# Mutations in a minibinder designed against Phacoides pectinatus hemoglobin-1

Target, hemoglobin-1 from Phacoides pectinatus: MSLSAAQKDNVKSSWAKASAAWGTAGPEFFMALFDAHDDVFAKFSGLFKGAAKGTVKNTPEMAAQAQSFKGLVSNWVDNLDNAGALEGQCKTFAANHKARGISAGQLEAAFKVLAGFMKSYGGDEGAWTAVAGALMGMIRPNM

Starting minibinder: MSKKDRRKKLLRIMAELMAEYKNITEEEFIKKFKERVGGDVEVDDDEIEELLWYFDFPGVVKK

In silico complex, binder last:
Amino acid sequence: MSLSAAQKDNVKSSWAKASAAWGTAGPEFFMALFDAHDDVFAKFSGLFKGAAKGTVKNTPEMAAQAQSFKGLVSNWVDNLDNAGALEGQCKTFAANHKARGISAGQLEAAFKVLAGFMKSYGGDEGAWTAVAGALMGMIRPNM
Amino acid sequence: MSKKDRRKKLLRIMAELMAEYKNITEEEFIKKFKERVGGDVEVDDDEIEELLWYFDFPGVVKK
Repeated sequence: MSLSAAQKDNVKSSWAKASAAWGTAGPEFFMALFDAHDDVFAKFSGLFKGAAKGTVKNTPEMAAQAQSFKGLVSNWVDNLDNAGALEGQCKTFAANHKARGISAGQLEAAFKVLAGFMKSYGGDEGAWTAVAGALMGMIRPNM
Repeated sequence: MSKKDRRKKLLRIMAELMAEYKNITEEEFIKKFKERVGGDVEVDDDEIEELLWYFDFPGVVKK
């Protein structure tokens, strides 16, 4: 992973801000993702029991999904200096999403949306893009 | 309790436990889930496992 110390610090600090507000931010992130990528939303049809995209933001399903994603990103951010741990986490993540029929391209699209979303919390889009690139380097071989 | 109210309760408990634990076995998570639900709502292991599958919670460690 070729992130600078400043990039890692920015990702950690911006994630601390977003995660502190994740009760609101989390559903907003997923709506941004779903609005940008209908094919990604389609993969959540089972969770939302076939509900229309415009109805899912303020649902218990969304709150639980957002909480799970918070845990996942927190693990990655906590381990930015531990390539072995990140690789293990990415192998599991890739296998689980492959089993759901989710493509590497759909995961990359989600990371791109996240990188833009984090600007509202002081995130540098370049730093988040660099983290996503490092994660995808470990995810793609395991898809 | 209505089906909608039951599902809301289960999903809220799921989110609460996912916020509380960073490292827990699936078996222990199911136990904690049932304790939190209480005796007035019946939930079986398969239902809890299905919800865990949907969310891909990273705090559940494999045996």

All structures and binding effects described here came from computation rather than measurement.

## Step 1: F55Y

For the F55Y variant, predicted binding to the target deteriorated relative to the starting design. Binder Phe55, a loop residue, had packed against target Leu47, Ala64 and Gln65, with its backbone hydrogen-bonded to Ser68. The tyrosine variant could not be placed reliably on the target. Tyrosine adds only a hydroxyl, so this partly nonpolar site may have lacked room or a partner for that group.

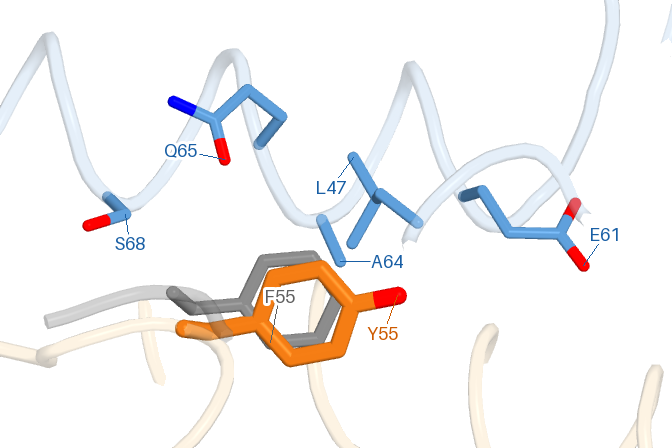
F55Y near target Leu47, Glu61, Ala64, Gln65 and Ser68, with the old side chain in gray, the new one in orange and target residues in blue. Here and below, any dashes link polar atoms that lie close in one sampled model; the description keeps to bonds found in a majority of the models.

## Step 2: L11H

Predicted consequence of L11H: greatly weakened binding. Leu11, in the binder's first helix, had rested against target Pro60 and Glu61, whereas histidine left the binding arrangement uncertain. A flat, polar imidazole was probably a poor substitute for branched hydrocarbon against the proline ring and the nonpolar part of the glutamate.

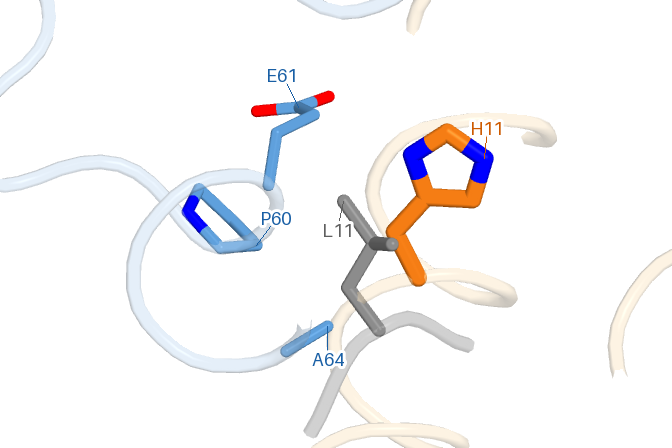
L11H with target Pro60, Glu61 and Ala64.

## Step 3: R7N

With R7N, the binder was expected to bind less tightly. From the first helix, binder Arg7 had formed a salt bridge with target Glu61 and a hydrogen bond to the Leu47 backbone. It also packed against Glu61 and Lys49, despite sharing the lysine's positive charge. No dependable complex emerged with asparagine, which is neutral and was probably too short to reach the same partners.

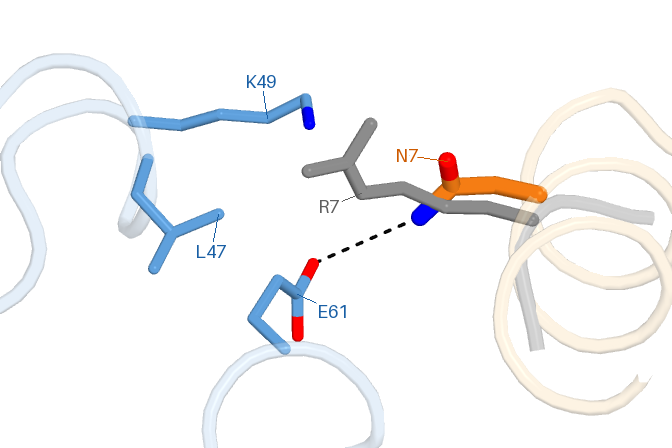
R7N beside target Leu47, Lys49 and Glu61.

## Step 4: F55S

For the F55S variant, modelled binding deteriorated sharply. Serine removed the binder ring that had lain against target Leu47, Ala64 and Gln65, and the variant had no well-defined placement. Its backbone could in principle still hydrogen-bond to Ser68, so lost packing was the likelier cause. The milder penalty for tyrosine suggested that the ring mattered most, and that it served best without a hydroxyl.

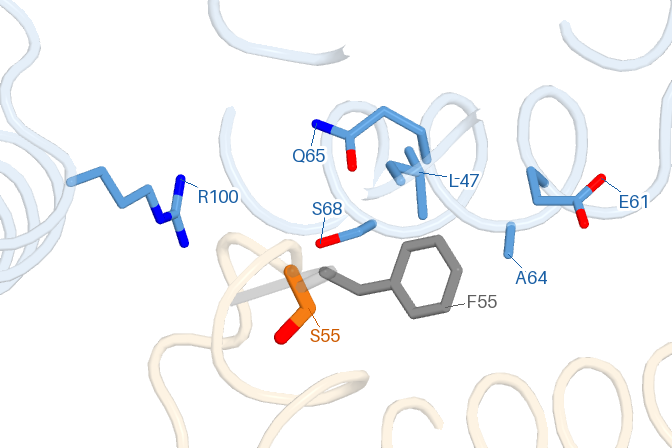
F55S among target Leu47, Glu61, Ala64, Gln65, Ser68 and Arg100.

## Step 5: R7K

Computed consequence of R7K: weakened binding. Lysine preserved the positive charge at binder position 7, yet the complex was too uncertain for contacts to be assigned. Charge alone therefore appeared insufficient. Arginine's longer reach and broad guanidinium group may have allowed it to engage target Glu61 and the Leu47 backbone at once, which is harder for a single amino group.

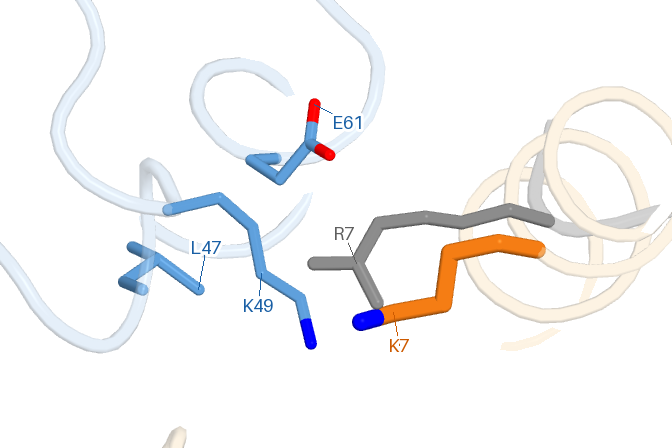
R7K with target Leu47, Lys49 and Glu61.

## Step 6: L11K

With L11K, the binder was expected to bind far less tightly. Lysine might have paired with target Glu61, but no credible arrangement replaced the packing of binder Leu11 on Pro60 and Glu61. As with histidine, the likely cost was a polar group in a position suited to compact hydrocarbon.

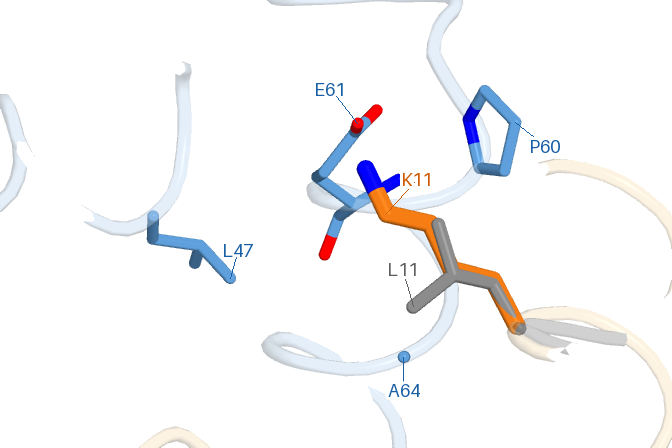
The L11K variant laid onto the earlier design's pose, with target Leu47, Pro60, Glu61 and Ala64.

## Step 7: R7L

For the R7L variant, predicted binding fell steeply, and the binder's position on the target was unresolved. A leucine side chain could supply neither the salt bridge to target Glu61 nor the hydrogen bond to the Leu47 backbone. It fared worse than asparagine or lysine, suggesting that hydrophobic packing could not stand in for polar interactions here.

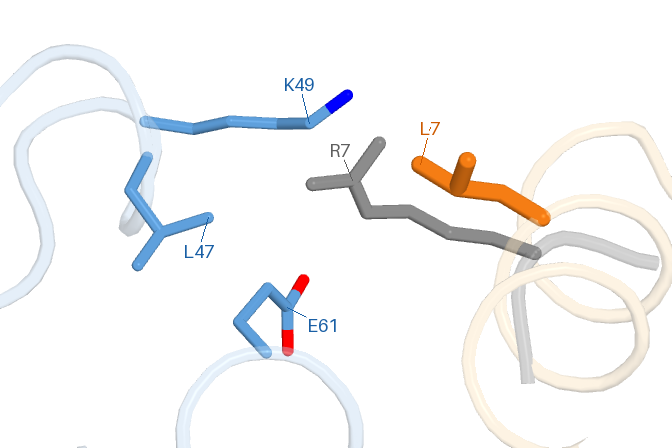
R7L next to target Leu47, Lys49 and Glu61.

## Step 8: R7H

Predicted consequence of R7H: weakened binding. Again, no trustworthy complex was obtained. Histidine can donate a hydrogen bond, but it is shorter than arginine and mostly uncharged at neutral pH, so it probably could not span target Glu61 and Leu47. The polar replacements at binder position 7 all cost less than leucine, although none matched arginine.

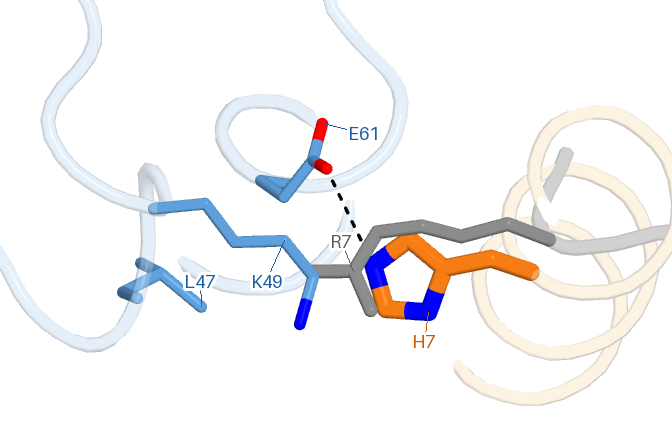
R7H alongside target Leu47, Lys49 and Glu61.

## Step 9: A19H

With A19H, the binder was expected to bind about as tightly as before. Ala19, in the binder's first helix, had only grazed target Gln67, while histidine packed against Gly71. The larger side chain was accommodated without evident benefit, as might be expected at the margin of an interface. The mutation was not retained, and the starting design remained the current lead.

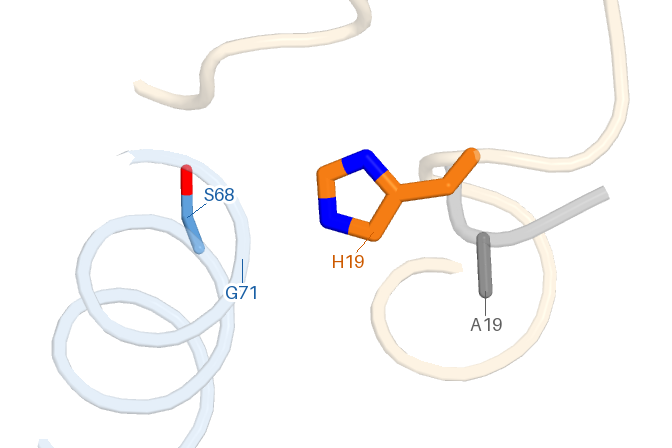
A19H with target Ser68 and Gly71, the old binder laid onto the new pose.

## Step 10: L11W

For the L11W variant, computed binding deteriorated severely. The fit of binder Leu11 against target Pro60 and Glu61 gave way to an ill-defined complex. Tryptophan offers ample nonpolar surface, but its rigid indole may have been too bulky to sit between the helices. Shape thus seemed to matter here as well as polarity.

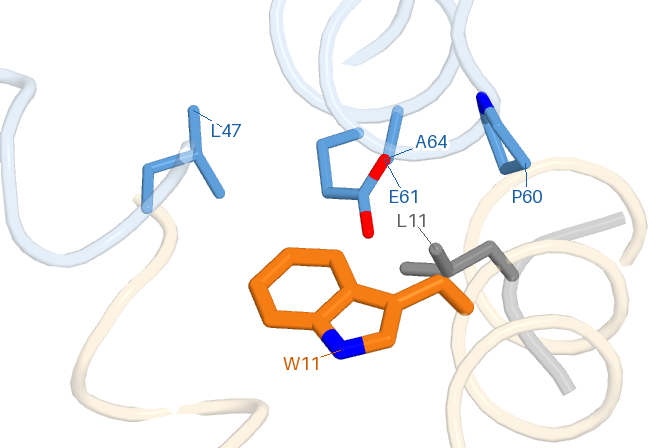
L11W near target Leu47, Pro60, Glu61 and Ala64.

## Step 11: M18T

Modelled consequence of M18T: weakened binding. Met18 had extended from the binder's first helix to pack against target Ala64 and Ser68, whereas the threonine variant could not be positioned with confidence. Threonine is shorter and more polar, and probably left these small target residues poorly covered. Its β-branching is also less favorable in a helix.

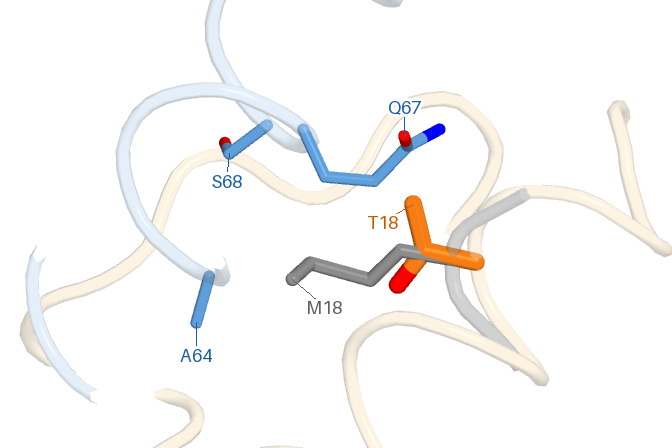
The M18T variant laid onto the earlier design's pose, with target Ala64, Gln67 and Ser68.

## Step 12: L11N

With L11N, the binder was expected to bind much less tightly, and its placement was again doubtful. Asparagine is close to leucine in size but presents a polar amide where the binder had packed on target Pro60 and Glu61. Together with the histidine, lysine and tryptophan results, this pointed to a need for a medium-sized aliphatic side chain.

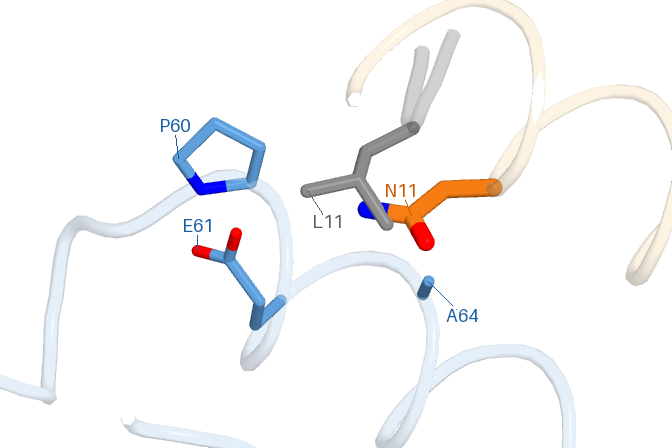
L11N beside target Pro60, Glu61 and Ala64.

## Step 13: M18F

For the M18F variant, predicted binding to the target improved greatly. Binder Phe18 kept methionine's packing against target Ala64 and Ser68 and also reached Gln67. Elsewhere, binder Met14 gained packing on target Ala64, binder Ala15 gained packing on Ala63, and the binder's Phe57 backbone formed a hydrogen bond to Ser68. Binder Arg7 no longer packed on Glu61, although their salt bridge remained.

A broad, rigid ring probably covered this stretch of target helix better than flexible methionine or short threonine, helping nearby binder residues settle against it. The M18F variant became the current lead.

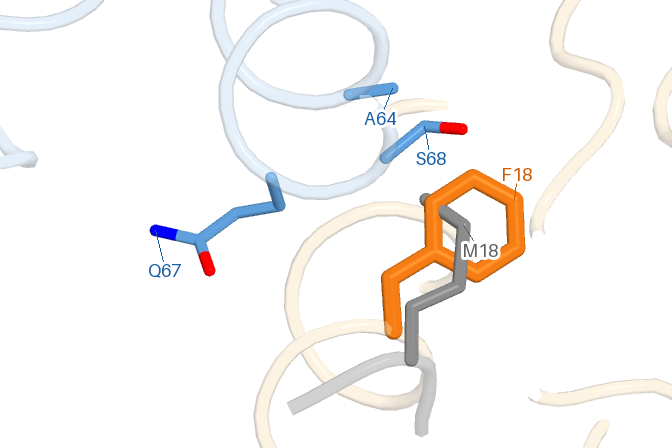
M18F with target Ala64, Gln67 and Ser68.

## Step 14: F57Q

Predicted consequence of F57Q: weakened binding relative to the current lead. Phe57, in the binder loop, had both packed on target Ser68 and hydrogen-bonded to it through the backbone. Glutamine kept the hydrogen bond but lost the packing. Binder Arg7 regained its packing on target Glu61, but binder Met14 and Ala15 lost theirs on Ala64 and Ala63, respectively, and binder Asp56 lost its hydrogen bond to Asn96.

Several of the contact changes seen with M18F were thus reversed, suggesting that the Phe57 ring helped seat both the loop and the first helix. Phenylalanine was kept.

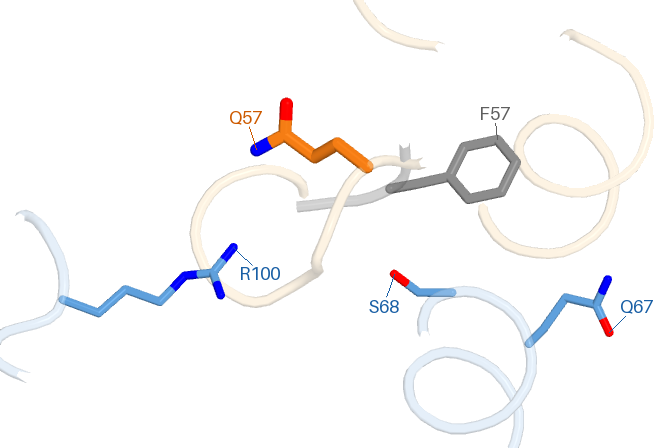
F57Q near target Gln67, Ser68 and Arg100.

## Step 15: K22N

With K22N, the binder was expected to bind more tightly. Neither lysine nor asparagine at this binder loop position made persistent contact with the target. The new interaction was a distant one, a salt bridge between binder Lys8 and target Glu61. Removing a positive charge or altering the loop's conformation may have acted indirectly, but the contacts did not establish how. The M18F/K22N variant became the current lead.

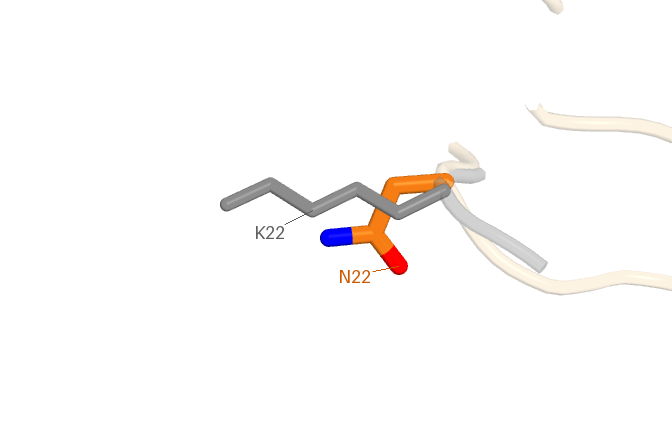
K22N, with no target residue close enough to be drawn.

## Step 16: P58M

For the P58M variant, modelled binding deteriorated markedly. Pro58, in the binder loop, had packed against target Gly71 and Leu72. Methionine retained only Leu72, and the binder shifted on the target. Binder Phe57 gained packing on target Gln65 and His97, but binder Arg7 lost its hydrogen bond to the Leu47 backbone and its packing on Lys49. The salt bridge from binder Lys8 to Glu61 also disappeared.

Proline restricts the backbone and presents a compact surface, so a long, flexible replacement may have let the loop move at the expense of the first helix's contacts. The mutation was not carried forward.

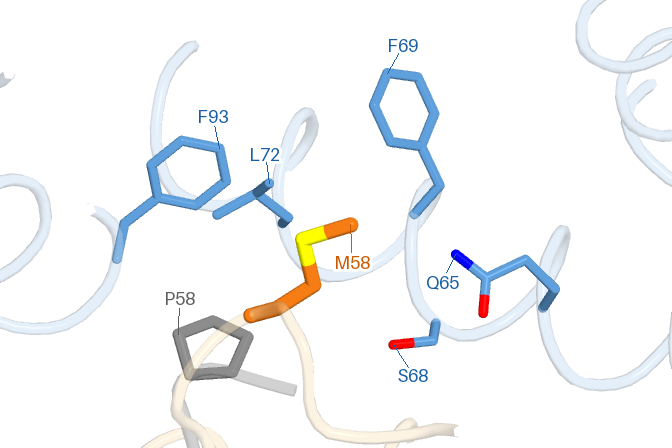
P58M with target Gln65, Ser68, Phe69, Leu72 and Phe93, the old binder laid onto the new pose.

## Step 17: M14F

Computed consequence of M14F: greatly weakened binding. Met14, in the binder's first helix, had packed against target Ala64, which phenylalanine only brushed. Binder Tyr54 gained a backbone hydrogen bond to target Arg100, while binder Phe55 lost its own. The salt bridge from binder Lys8 to target Glu61 and the packing of binder Asp56 on His97 were also lost.

The substitution that had helped at position 18 was therefore unfavorable a helical turn away. Position 14 may have needed methionine's flexibility to fit beside Phe18, and the current lead was left unchanged.

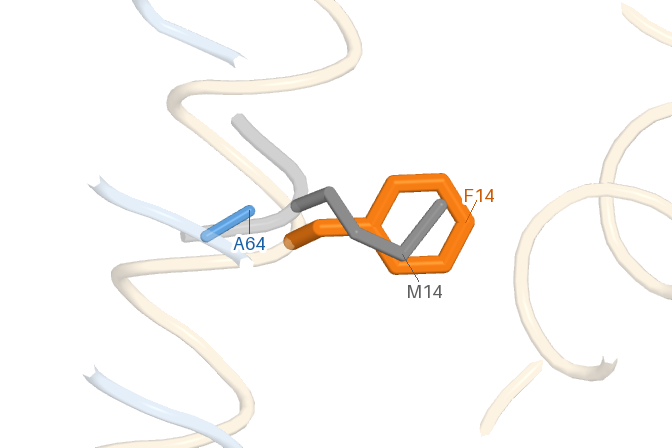
M14F next to target Ala64.

## Resulting design

The best design overall was M18F/K22N. It was predicted to bind far better than the starting minibinder, with a confidently modelled interface.

Final sequence: MSKKDRRKKLLRIMAELFAEYNNITEEEFIKKFKERVGGDVEVDDDEIEELLWYFDFPGVVKK

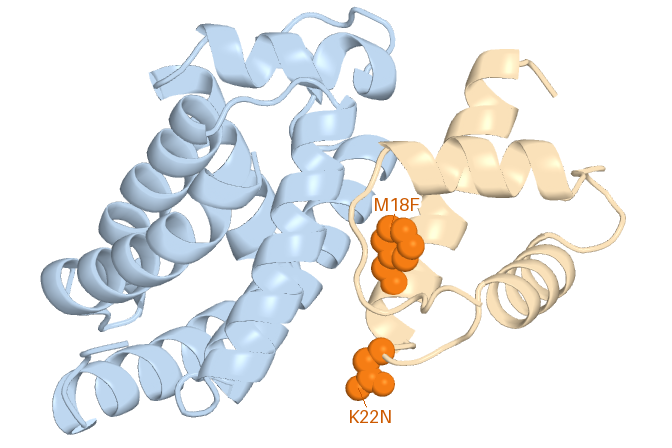
The whole final complex, with the target in pale blue, the binder in pale orange and the side chains that differ from the start as orange spheres.

## What the predictions favored against this target

The predictions favored close, largely nonpolar packing along the target surface from Pro60 to Leu72. In the binder's first helix, this meant a medium-sized aliphatic Leu11 on target Pro60 and Glu61, a flexible Met14 on Ala64, and an aromatic Phe18 across Ala64, Gln67 and Ser68. In the binder loop, it meant an unsubstituted Phe55 ring against target Leu47, Ala64, Gln65 and Ser68, a Phe57 ring on Ser68, and a rigid Pro58 on Gly71 and Leu72.

Polar contacts flanked this packing. Arginine was preferred at binder position 7, where it linked target Glu61 and the Leu47 backbone. Asparagine was favored over lysine at position 22, apparently indirectly, and position 19 tolerated alanine or histidine. Binder Lys8 paired with target Glu61, binder Asp56 hydrogen-bonded to Asn96, and binder Trp53 engaged Arg100, although none of these binder residues was tested by mutation.

The predictions argued against polar or oversized side chains at binder position 11, a short polar one at 18, and giving up phenylalanine at 55 or 57. They likewise disfavored phenylalanine at 14, methionine at 58, and every tested replacement of Arg7, especially nonpolar leucine.